The starting design is an antibody Fv that sits against a largely helical part of its target, a toxin-antitoxin system protein from Bacillota. Every structure and outcome here is a computed prediction, and none was measured at the bench.

Target sequence: MKIHFAYYNQYKNGIDIAFSDNTLLFLSCAEAEKNLHTTPNSQRLIDNLAIDNPLMYAALALDCELQAWADAMDEDWSS

Starting design: VH: EVQLVESGGGLVKPGGSLKLSCAASGFDVSTSRMSWVRQSPEKRLEWVATIYEYFDITYYPDSVKGRFTISRDNAKNTLYLQMSSLRSDDTAIYYCTRKTSLESAFDYWGQGTILTVSS VL: DIVVTQSPKFMSTSAGDRVSITCKARQDLLTRMNWYQQKPGQSPKLLIYRASTRHTGVPDRFTGSGSGTDFTLTISSVQSEDVADYFCQQSRQSPRTFGAGTKLELK

Folding the sequences together gives this model.
Amino acid sequence: MKIHFAYYNQYKNGIDIAFSDNTLLFLSCAEAEKNLHTTPNSQRLIDNLAIDNPLMYAALALDCELQAWADAMDEDWSS
Amino acid sequence: EVQLVESGGGLVKPGGSLKLSCAASGFDVSTSRMSWVRQSPEKRLEWVATIYEYFDITYYPDSVKGRFTISRDNAKNTLYLQMSSLRSDDTAIYYCTRKTSLESAFDYWGQGTILTVSS
Amino acid sequence: DIVVTQSPKFMSTSAGDRVSITCKARQDLLTRMNWYQQKPGQSPKLLIYRASTRHTGVPDRFTGSGSGTDFTLTISSVQSEDVADYFCQQSRQSPRTFGAGTKLELK
């Protein structure tokens, strides 16, 4: 089972996901981000990722990689 | 068929540098999350680098940050690990790995390449 | 970093026996635990992901169980080809960390 489509839902602030087996999932950005430790810079980049590349946002979130991705973006920027 | 073949290992003195390669086939490295995982002589497994799909965003543990650089060449479908300031505790088998976005695991491993750091 | 404590370190058993390997953490991992098999001279292979889901081609005698802080890999009837090192790995947060491994041998 893999992600076929992912779209940012501005009304719910989350990602509407369709899987290859026709399963549907809604991924709340608030829920995905509630335990993250972000800076203003990394939070802006996460917010932009959800809007601009919802498929990658969903893949990172479902794989518990959003924190690592945010840290990597901050390391690139601050260094 | 997915294949990962590492190369470039060898004997290096402390403080030296070495670049590992991982030739991939059966998929595109540019659209896959790729990692390096090493295994010490004591058989301990340690993740050491990740490069994220679509973007050249990289992530490292503190043990190698600043010394190791993961990169890829999409035209050659090849992953690299550039290592510098090598120490004896970097001695290990280095595996190239891939994971899919839904499995949360390292689902494909190469055969490994051996790095020995010794005086 | 999440420390994962794996036990036992070494296990000697007879063919057909049921064996269990455990991994424990000090914090809630939900179901984010994976298991790998490494046969002599080979690279690791994925056995179980998300605590209990068998990877493609893994025999039914391999069962993963547990959630939260305690996880178990069980081999219901050990075969000669199961002689290997077994590792757990948490995927709850980065860095991904591994248990120290369990060496399974037959008597």

Numbering runs sequentially along each chain, without an antibody scheme. Binder residues are marked VH or VL, and unmarked residues are the target's.

VH R33, VH K99 and VL R96 form salt bridges with the target's acidic pair, D63 and E65, while VL R32 hydrogen-bonds to the L62 backbone. CDR-H2 lies across M56, L60, A68, W69, A72 and M73, and CDR-H3 reaches the N-terminus. Each variant is built on, and compared with, the best design so far.

Q: VH S101 in CDR-H3 grazes A59 and D63, and VL S94 in CDR-L3 grazes E65 and A68. Is it true that VH S101M with VL S94R would leave predicted binding unaffected?

A: No, it would drop sharply, and no reliable pose emerges. Larger side chains may crowd the interface, but neither substitution can be singled out.

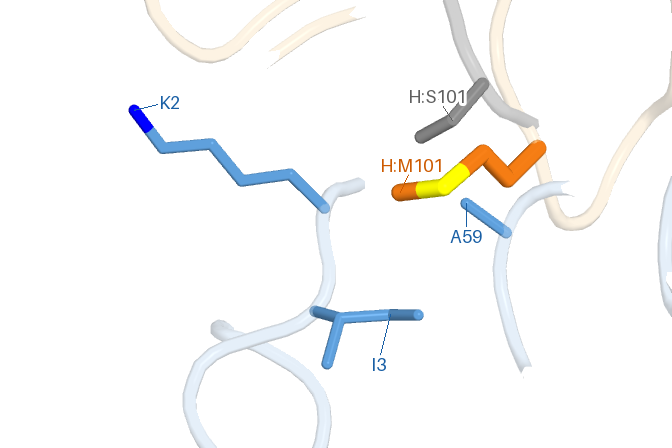
VH S101M near target K2, I3 and A59, with the old side chain in gray, the new one in orange and target residues in blue. These views use one predicted model apiece and draw its polar contacts as dashes; the discussion ignores those that don't recur across predictions.

Q: VH I57 in CDR-H2 rests against M73. Suppose someone swapped in VH I57K. Would that be a predicted upgrade?

A: No, a downgrade, with no dependable pose. In this setting lysine may replace the nonpolar contact poorly, though there is no firm structure to confirm that.

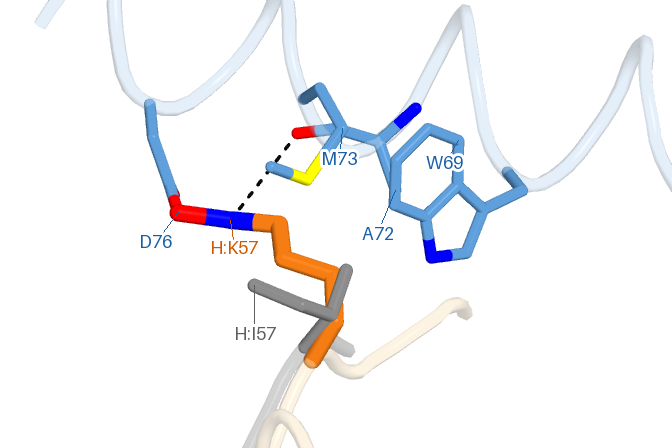
VH I57K with target W69, A72, M73 and D76.

Q: VH R33 in CDR-H1 forms a salt bridge with D63, and VL Q93 in CDR-L3 brushes C64. What's the predicted binding verdict on VH R33N with VL Q93F?

A: Indifferent: no real change. Neither new residue holds a contact, and VH S104 loses its hydrogen bond to D63. New bonds to K2, from the VH T31 backbone and VH E53, may compensate. The starting design stays.

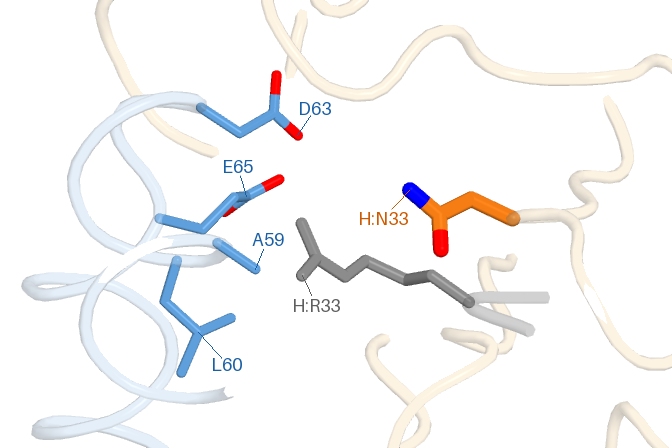
VH R33N with target A59, L60, D63 and E65.

Q: In CDR-H3, VH S101 skims A59 and D63, VH L102 lies against M1, K2 and F19, and VH S104 hydrogen-bonds to D63. Does combining VH S101T, L102I and S104N leave predicted binding unchanged?

A: No, it goes far down, and the complex cannot be placed with confidence. Branching close to the backbone in threonine and isoleucine, or the larger asparagine, might together distort the loop.

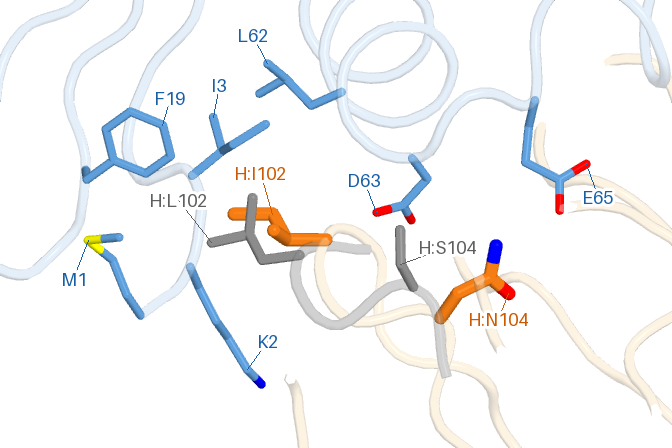
VH L102I and S104N with target M1, K2, I3, F19, L62, D63 and E65.

Q: VH Y52 in CDR-H2 touches L60, E65 and W69 and hydrogen-bonds to E65, while VH L102 meets M1, K2 and F19. Classify predicted binding after VH Y52F and L102D as increased, decreased or unchanged.

A: Essentially unchanged. VH F52 lacks the hydroxyl but sits against L60, A68 and W69, and VH R33 gains a salt bridge to E65. VH D102 trades the K2 and F19 contacts for a hydrogen bond to the M1 backbone. Gains and losses seem to cancel, and neither substitution is kept.

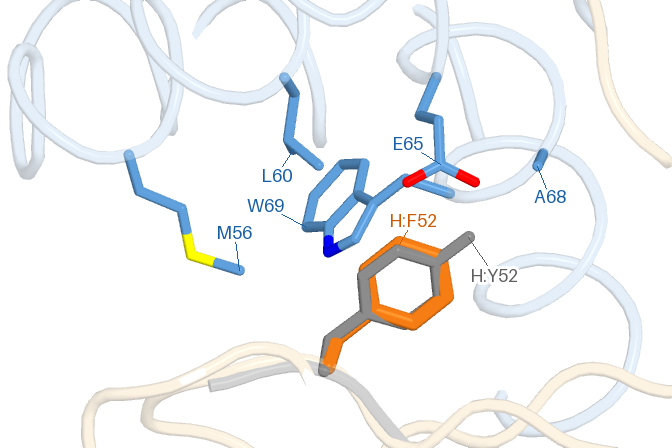
VH Y52F with target M56, L60, E65, A68 and W69.

Q: VH T100 in CDR-H3 has only slight contact with D63. Is it true that VH T100E would leave predicted binding unaffected?

A: No, it would rise, making this the best design so far. The glutamate has no lasting target contact, so its effect is probably indirect, perhaps through loop shape. The VH E103 backbone replaces VH S104 in hydrogen-bonding to D63, VH K99 nestles against D63, and framework residue VH K65 reaches E75.

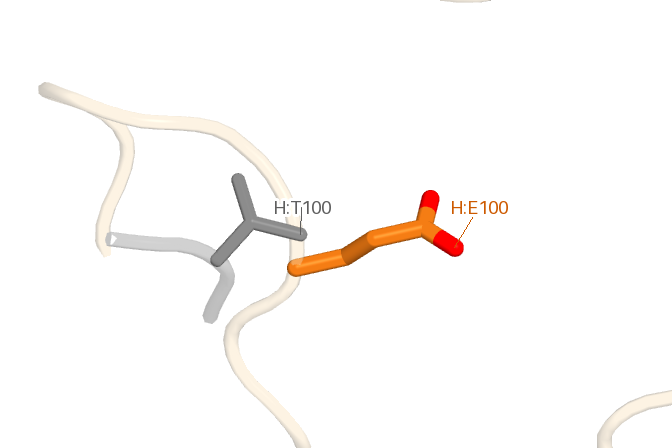
VH T100E, with no target residue close enough to be drawn.

Q: VH Y59 in CDR-H2 now covers A68, D71 and A72. In CDR-L3, VL S91 grazes D63 and C64, and VL Q93 grazes C64. Suppose someone swapped in VH Y59F, VL S91V and VL Q93Y. Would that be a predicted upgrade?

A: No, a downgrade. The pose moves, bringing VH F59 onto L60, E65, A68 and W69 and switching the VH Y52 hydrogen bond from E65 to D63. Both new VL residues only brush C64. The displaced CDR-H2 probably fits less well, though which substitution moves it is unclear.

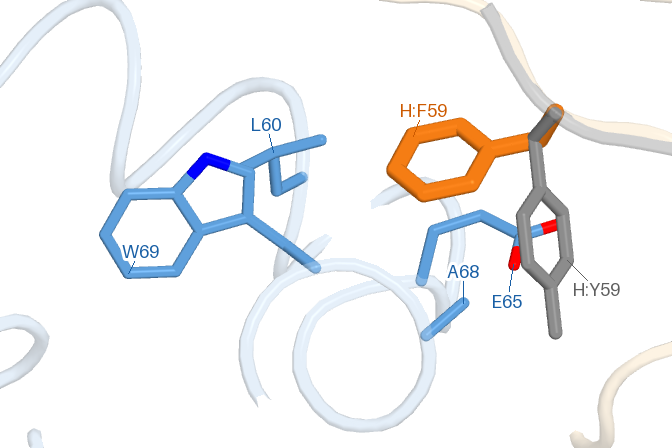
VH Y59F with target L60, E65, A68 and W69, the old binder laid onto the new pose.

Q: VH R33 now bridges D63 and E65. VH Y52 touches M56, L60 and W69 and hydrogen-bonds to E65, and VL R32 in CDR-L1 holds the L62 backbone beside C64. What's the predicted verdict on VH R33F, VH Y52V and VL R32N?

A: Strongly unfavorable: much weaker binding. VH F33 merely leans on D63, VH V52 retains only L60, and VL N32 loses its hold. The binder shifts, pulling VH I57 off M73. Removing charged anchors and a large ring together probably costs too much.

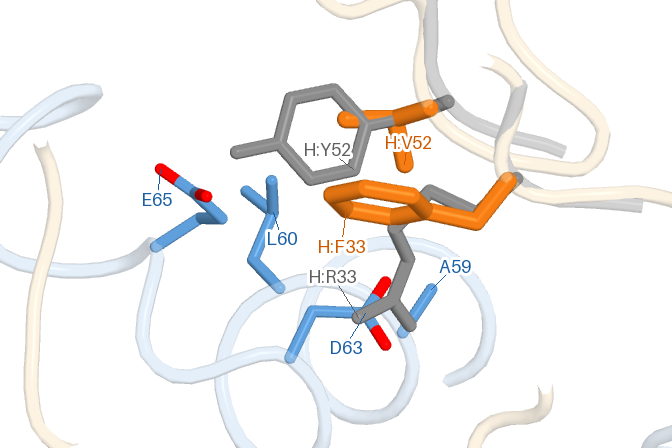
VH Y52V and R33F with target A59, L60, D63 and E65, the old binder laid onto the new pose.

Q: VH S101 makes no consistent target contact in the best design so far. Does VH S101E leave predicted binding unchanged?

A: No, it goes down. VH E101 hydrogen-bonds to the M1 and I3 backbones and touches K2, but the pose changes: VH Y52 leaves E65 for D63, and VH E53 leaves M56. In this background, reaching the N-terminus seems to come at the expense of the CDR-H2 fit.

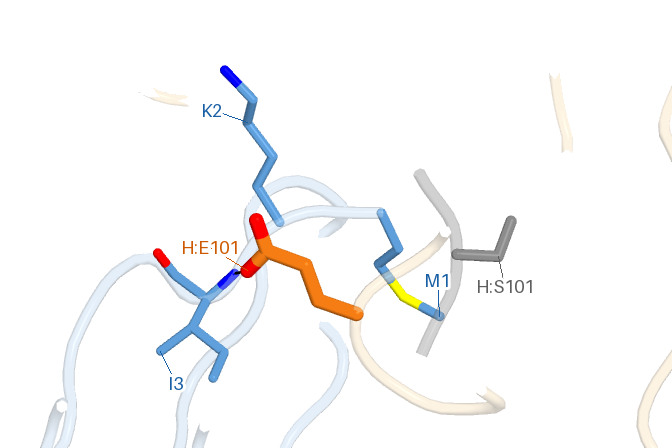
VH S101E with target M1, K2 and I3, the old binder laid onto the new pose.

Q: VH R33 forms salt bridges with D63 and E65. Classify predicted binding after VH R33K as increased, decreased or unchanged.

A: Decreased, by a wide margin. Lysine touches D63 but makes neither salt bridge, and the binder slides, losing CDR-H2 contacts with A72 and M73. Arginine's broad guanidinium group probably spans the acids in a way lysine cannot. Asparagine was tolerated earlier, but in a different background and alongside new bonds to K2.

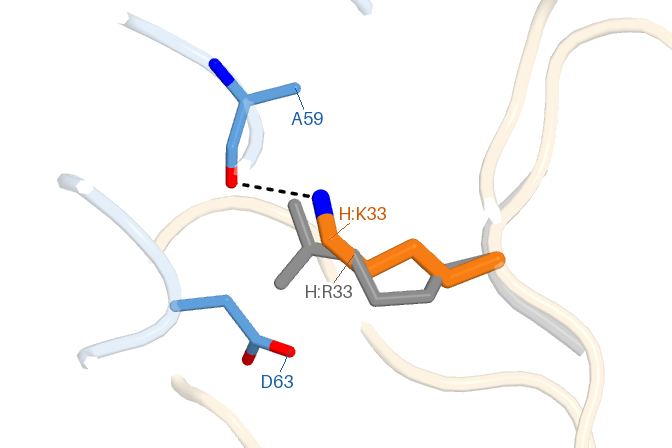
VH R33K with target A59 and D63, the old binder laid onto the new pose.

Q: VH Y54 in CDR-H2 has no stable contact, VH I57 rests on M73, and VH L102 now meets I3, F19 and L62. Is it true that VH Y54G, I57K and L102V would leave predicted binding unaffected?

A: Yes, essentially unaffected, and none is kept. VH G54 stays out of contact, while VH V102 holds leucine's partners and adds K2 and a backbone hydrogen bond with M1. VH K57 keeps M73 and forms a salt bridge with D76, so its earlier setback appears to depend on context.

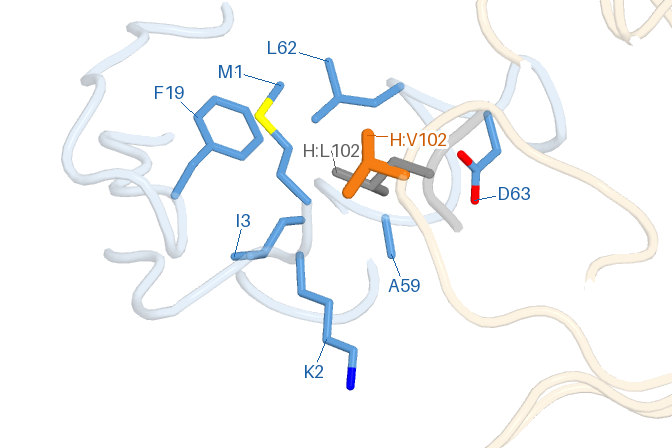
VH L102V with target M1, K2, I3, F19, A59, L62 and D63.

Q: VH Y52 lies against M56, L60 and W69 and hydrogen-bonds to E65. VH L102 meets I3, F19 and L62, and the VH E103 backbone bonds to D63. Suppose someone swapped in VH Y52F, L102V and E103G. Would that be a predicted upgrade?

A: Yes, an upgrade, and all three carry forward. VH F52 contacts L60, E65, A68 and W69. VH V102 touches K2 and L62 and pairs backbones with M1, which framework residue VL Y49 also reaches. VH G103 preserves the D63 bond, and dropping a negative charge near that aspartate may help. The other two substitutions appeared in neutral variants, but glycine is never tested alone, so the credit is shared.

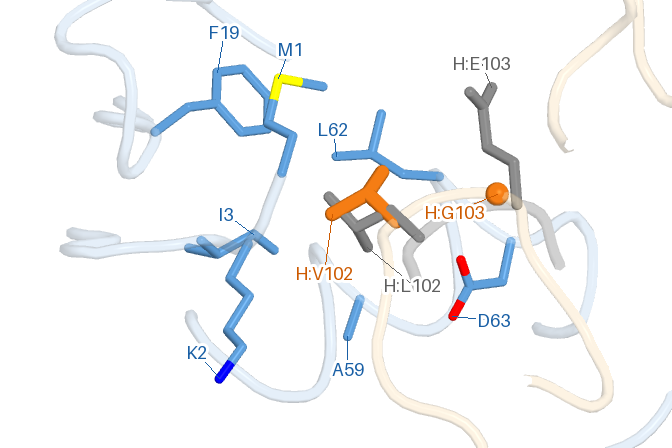
VH L102V and E103G with target M1, K2, I3, F19, A59, L62 and D63.

Q: VH T58 in CDR-H2 skims A72, and VH S101 now skims M1 and D63. What's the predicted binding verdict on VH T58G with S101E?

A: Favorable: stronger binding, and both are kept. VH E101 lies against M1 and hydrogen-bonds to its backbone. VH G58 still only skims A72, but VH Y54 gains M56, and VH F55 gains L49 and W69. The glutamate hurt earlier, so the altered CDR-H3 or a more flexible CDR-H2 may be what accommodates it now.

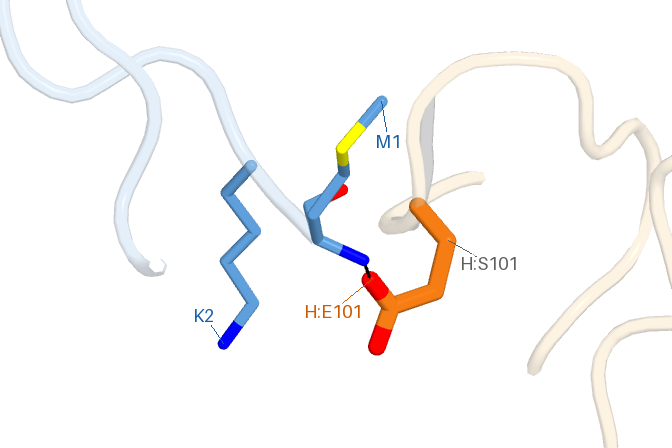
VH S101E with target M1 and K2.

Q: VH E100 now touches K2, while VL R96 in CDR-L3 forms a salt bridge with E65 and hydrogen-bonds to the D63 backbone. Does VH E100G with VL R96Q leave predicted binding unchanged?

A: No, it goes down. VL Q96 manages only a hydrogen bond to E65. VH G100 and V102 lose K2, and VL Y49 lets go of M1. A weaker grip on the acidic pair and on the N-terminus could both contribute.

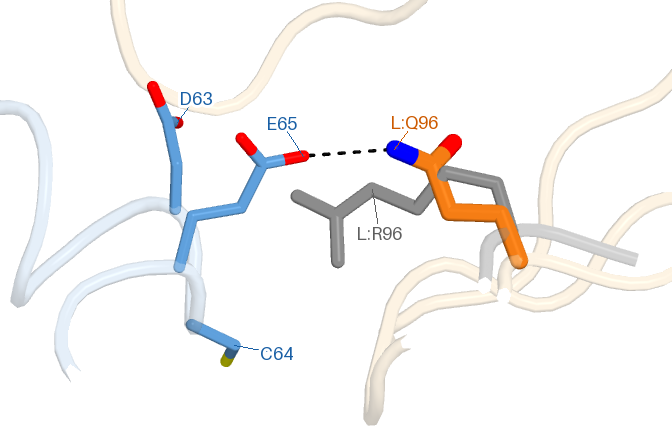
VL R96Q with target D63, C64 and E65.

Q: VH Y59 now rests against A68. Classify predicted binding after VH Y59R as increased, decreased or unchanged.

A: Essentially unchanged, and tyrosine stays. VH R59 exchanges the A68 contact for a salt bridge with D71, apparently an even trade.

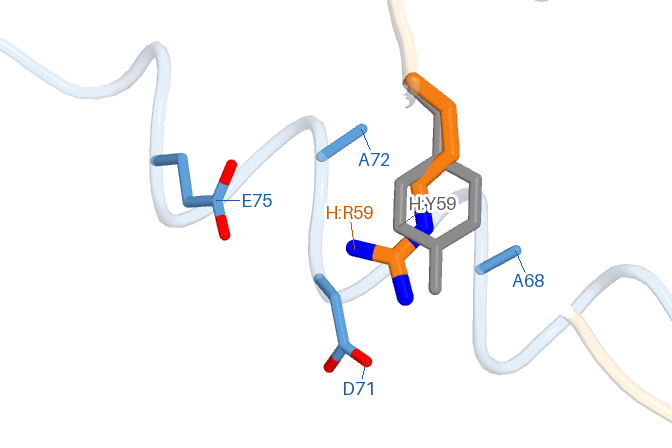
VH Y59R with target A68, D71, A72 and E75.

The best design overall carries VH Y52F, T58G, T100E, S101E, L102V and E103G, with VL unchanged. It is predicted to bind far better than the start, and its interface is modelled with confidence.

Final design: VH: EVQLVESGGGLVKPGGSLKLSCAASGFDVSTSRMSWVRQSPEKRLEWVATIFEYFDIGYYPDSVKGRFTISRDNAKNTLYLQMSSLRSDDTAIYYCTRKEEVGSAFDYWGQGTILTVSS VL: DIVVTQSPKFMSTSAGDRVSITCKARQDLLTRMNWYQQKPGQSPKLLIYRASTRHTGVPDRFTGSGSGTDFTLTISSVQSEDVADYFCQQSRQSPRTFGAGTKLELK

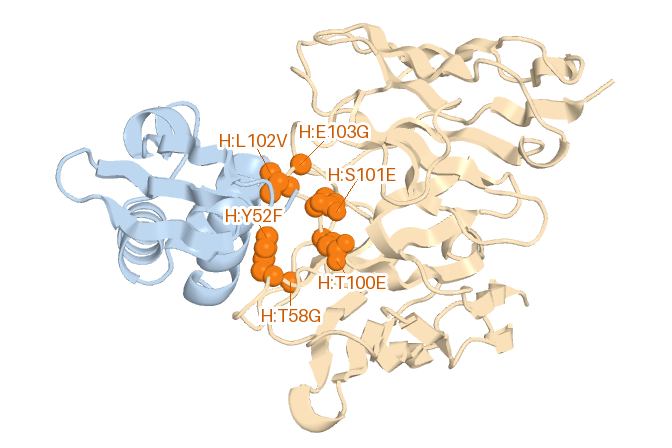
The whole final complex, with the target in pale blue, the binder in pale orange and side chains that differ from the start as orange spheres.

The predictions favor positive charge around target D63 and E65, supplied by VH R33, VH K99 and VL R96, with VL R32 holding the neighboring backbone. The nonpolar surface of L49, M56, L60, W69 and M73 suits aromatic rings at VH 52 and 55 and isoleucine at VH 57. VH 59 tolerates tyrosine or arginine.

At the target's N-terminus, they favor glutamates at VH 100 and 101 followed by valine and glycine, a loop that hydrogen-bonds to M1 and D63. Only VH T100E helps in isolation; the other gains come in combinations, including glycine at VH 58.

The predictions argue against lysine at VH 33, stripping several anchors at once, and assuming that a substitution behaves alike in every background. Above all, they discourage buying new contacts at the price of the pose: every variant that shifts the binder is predicted to bind more weakly.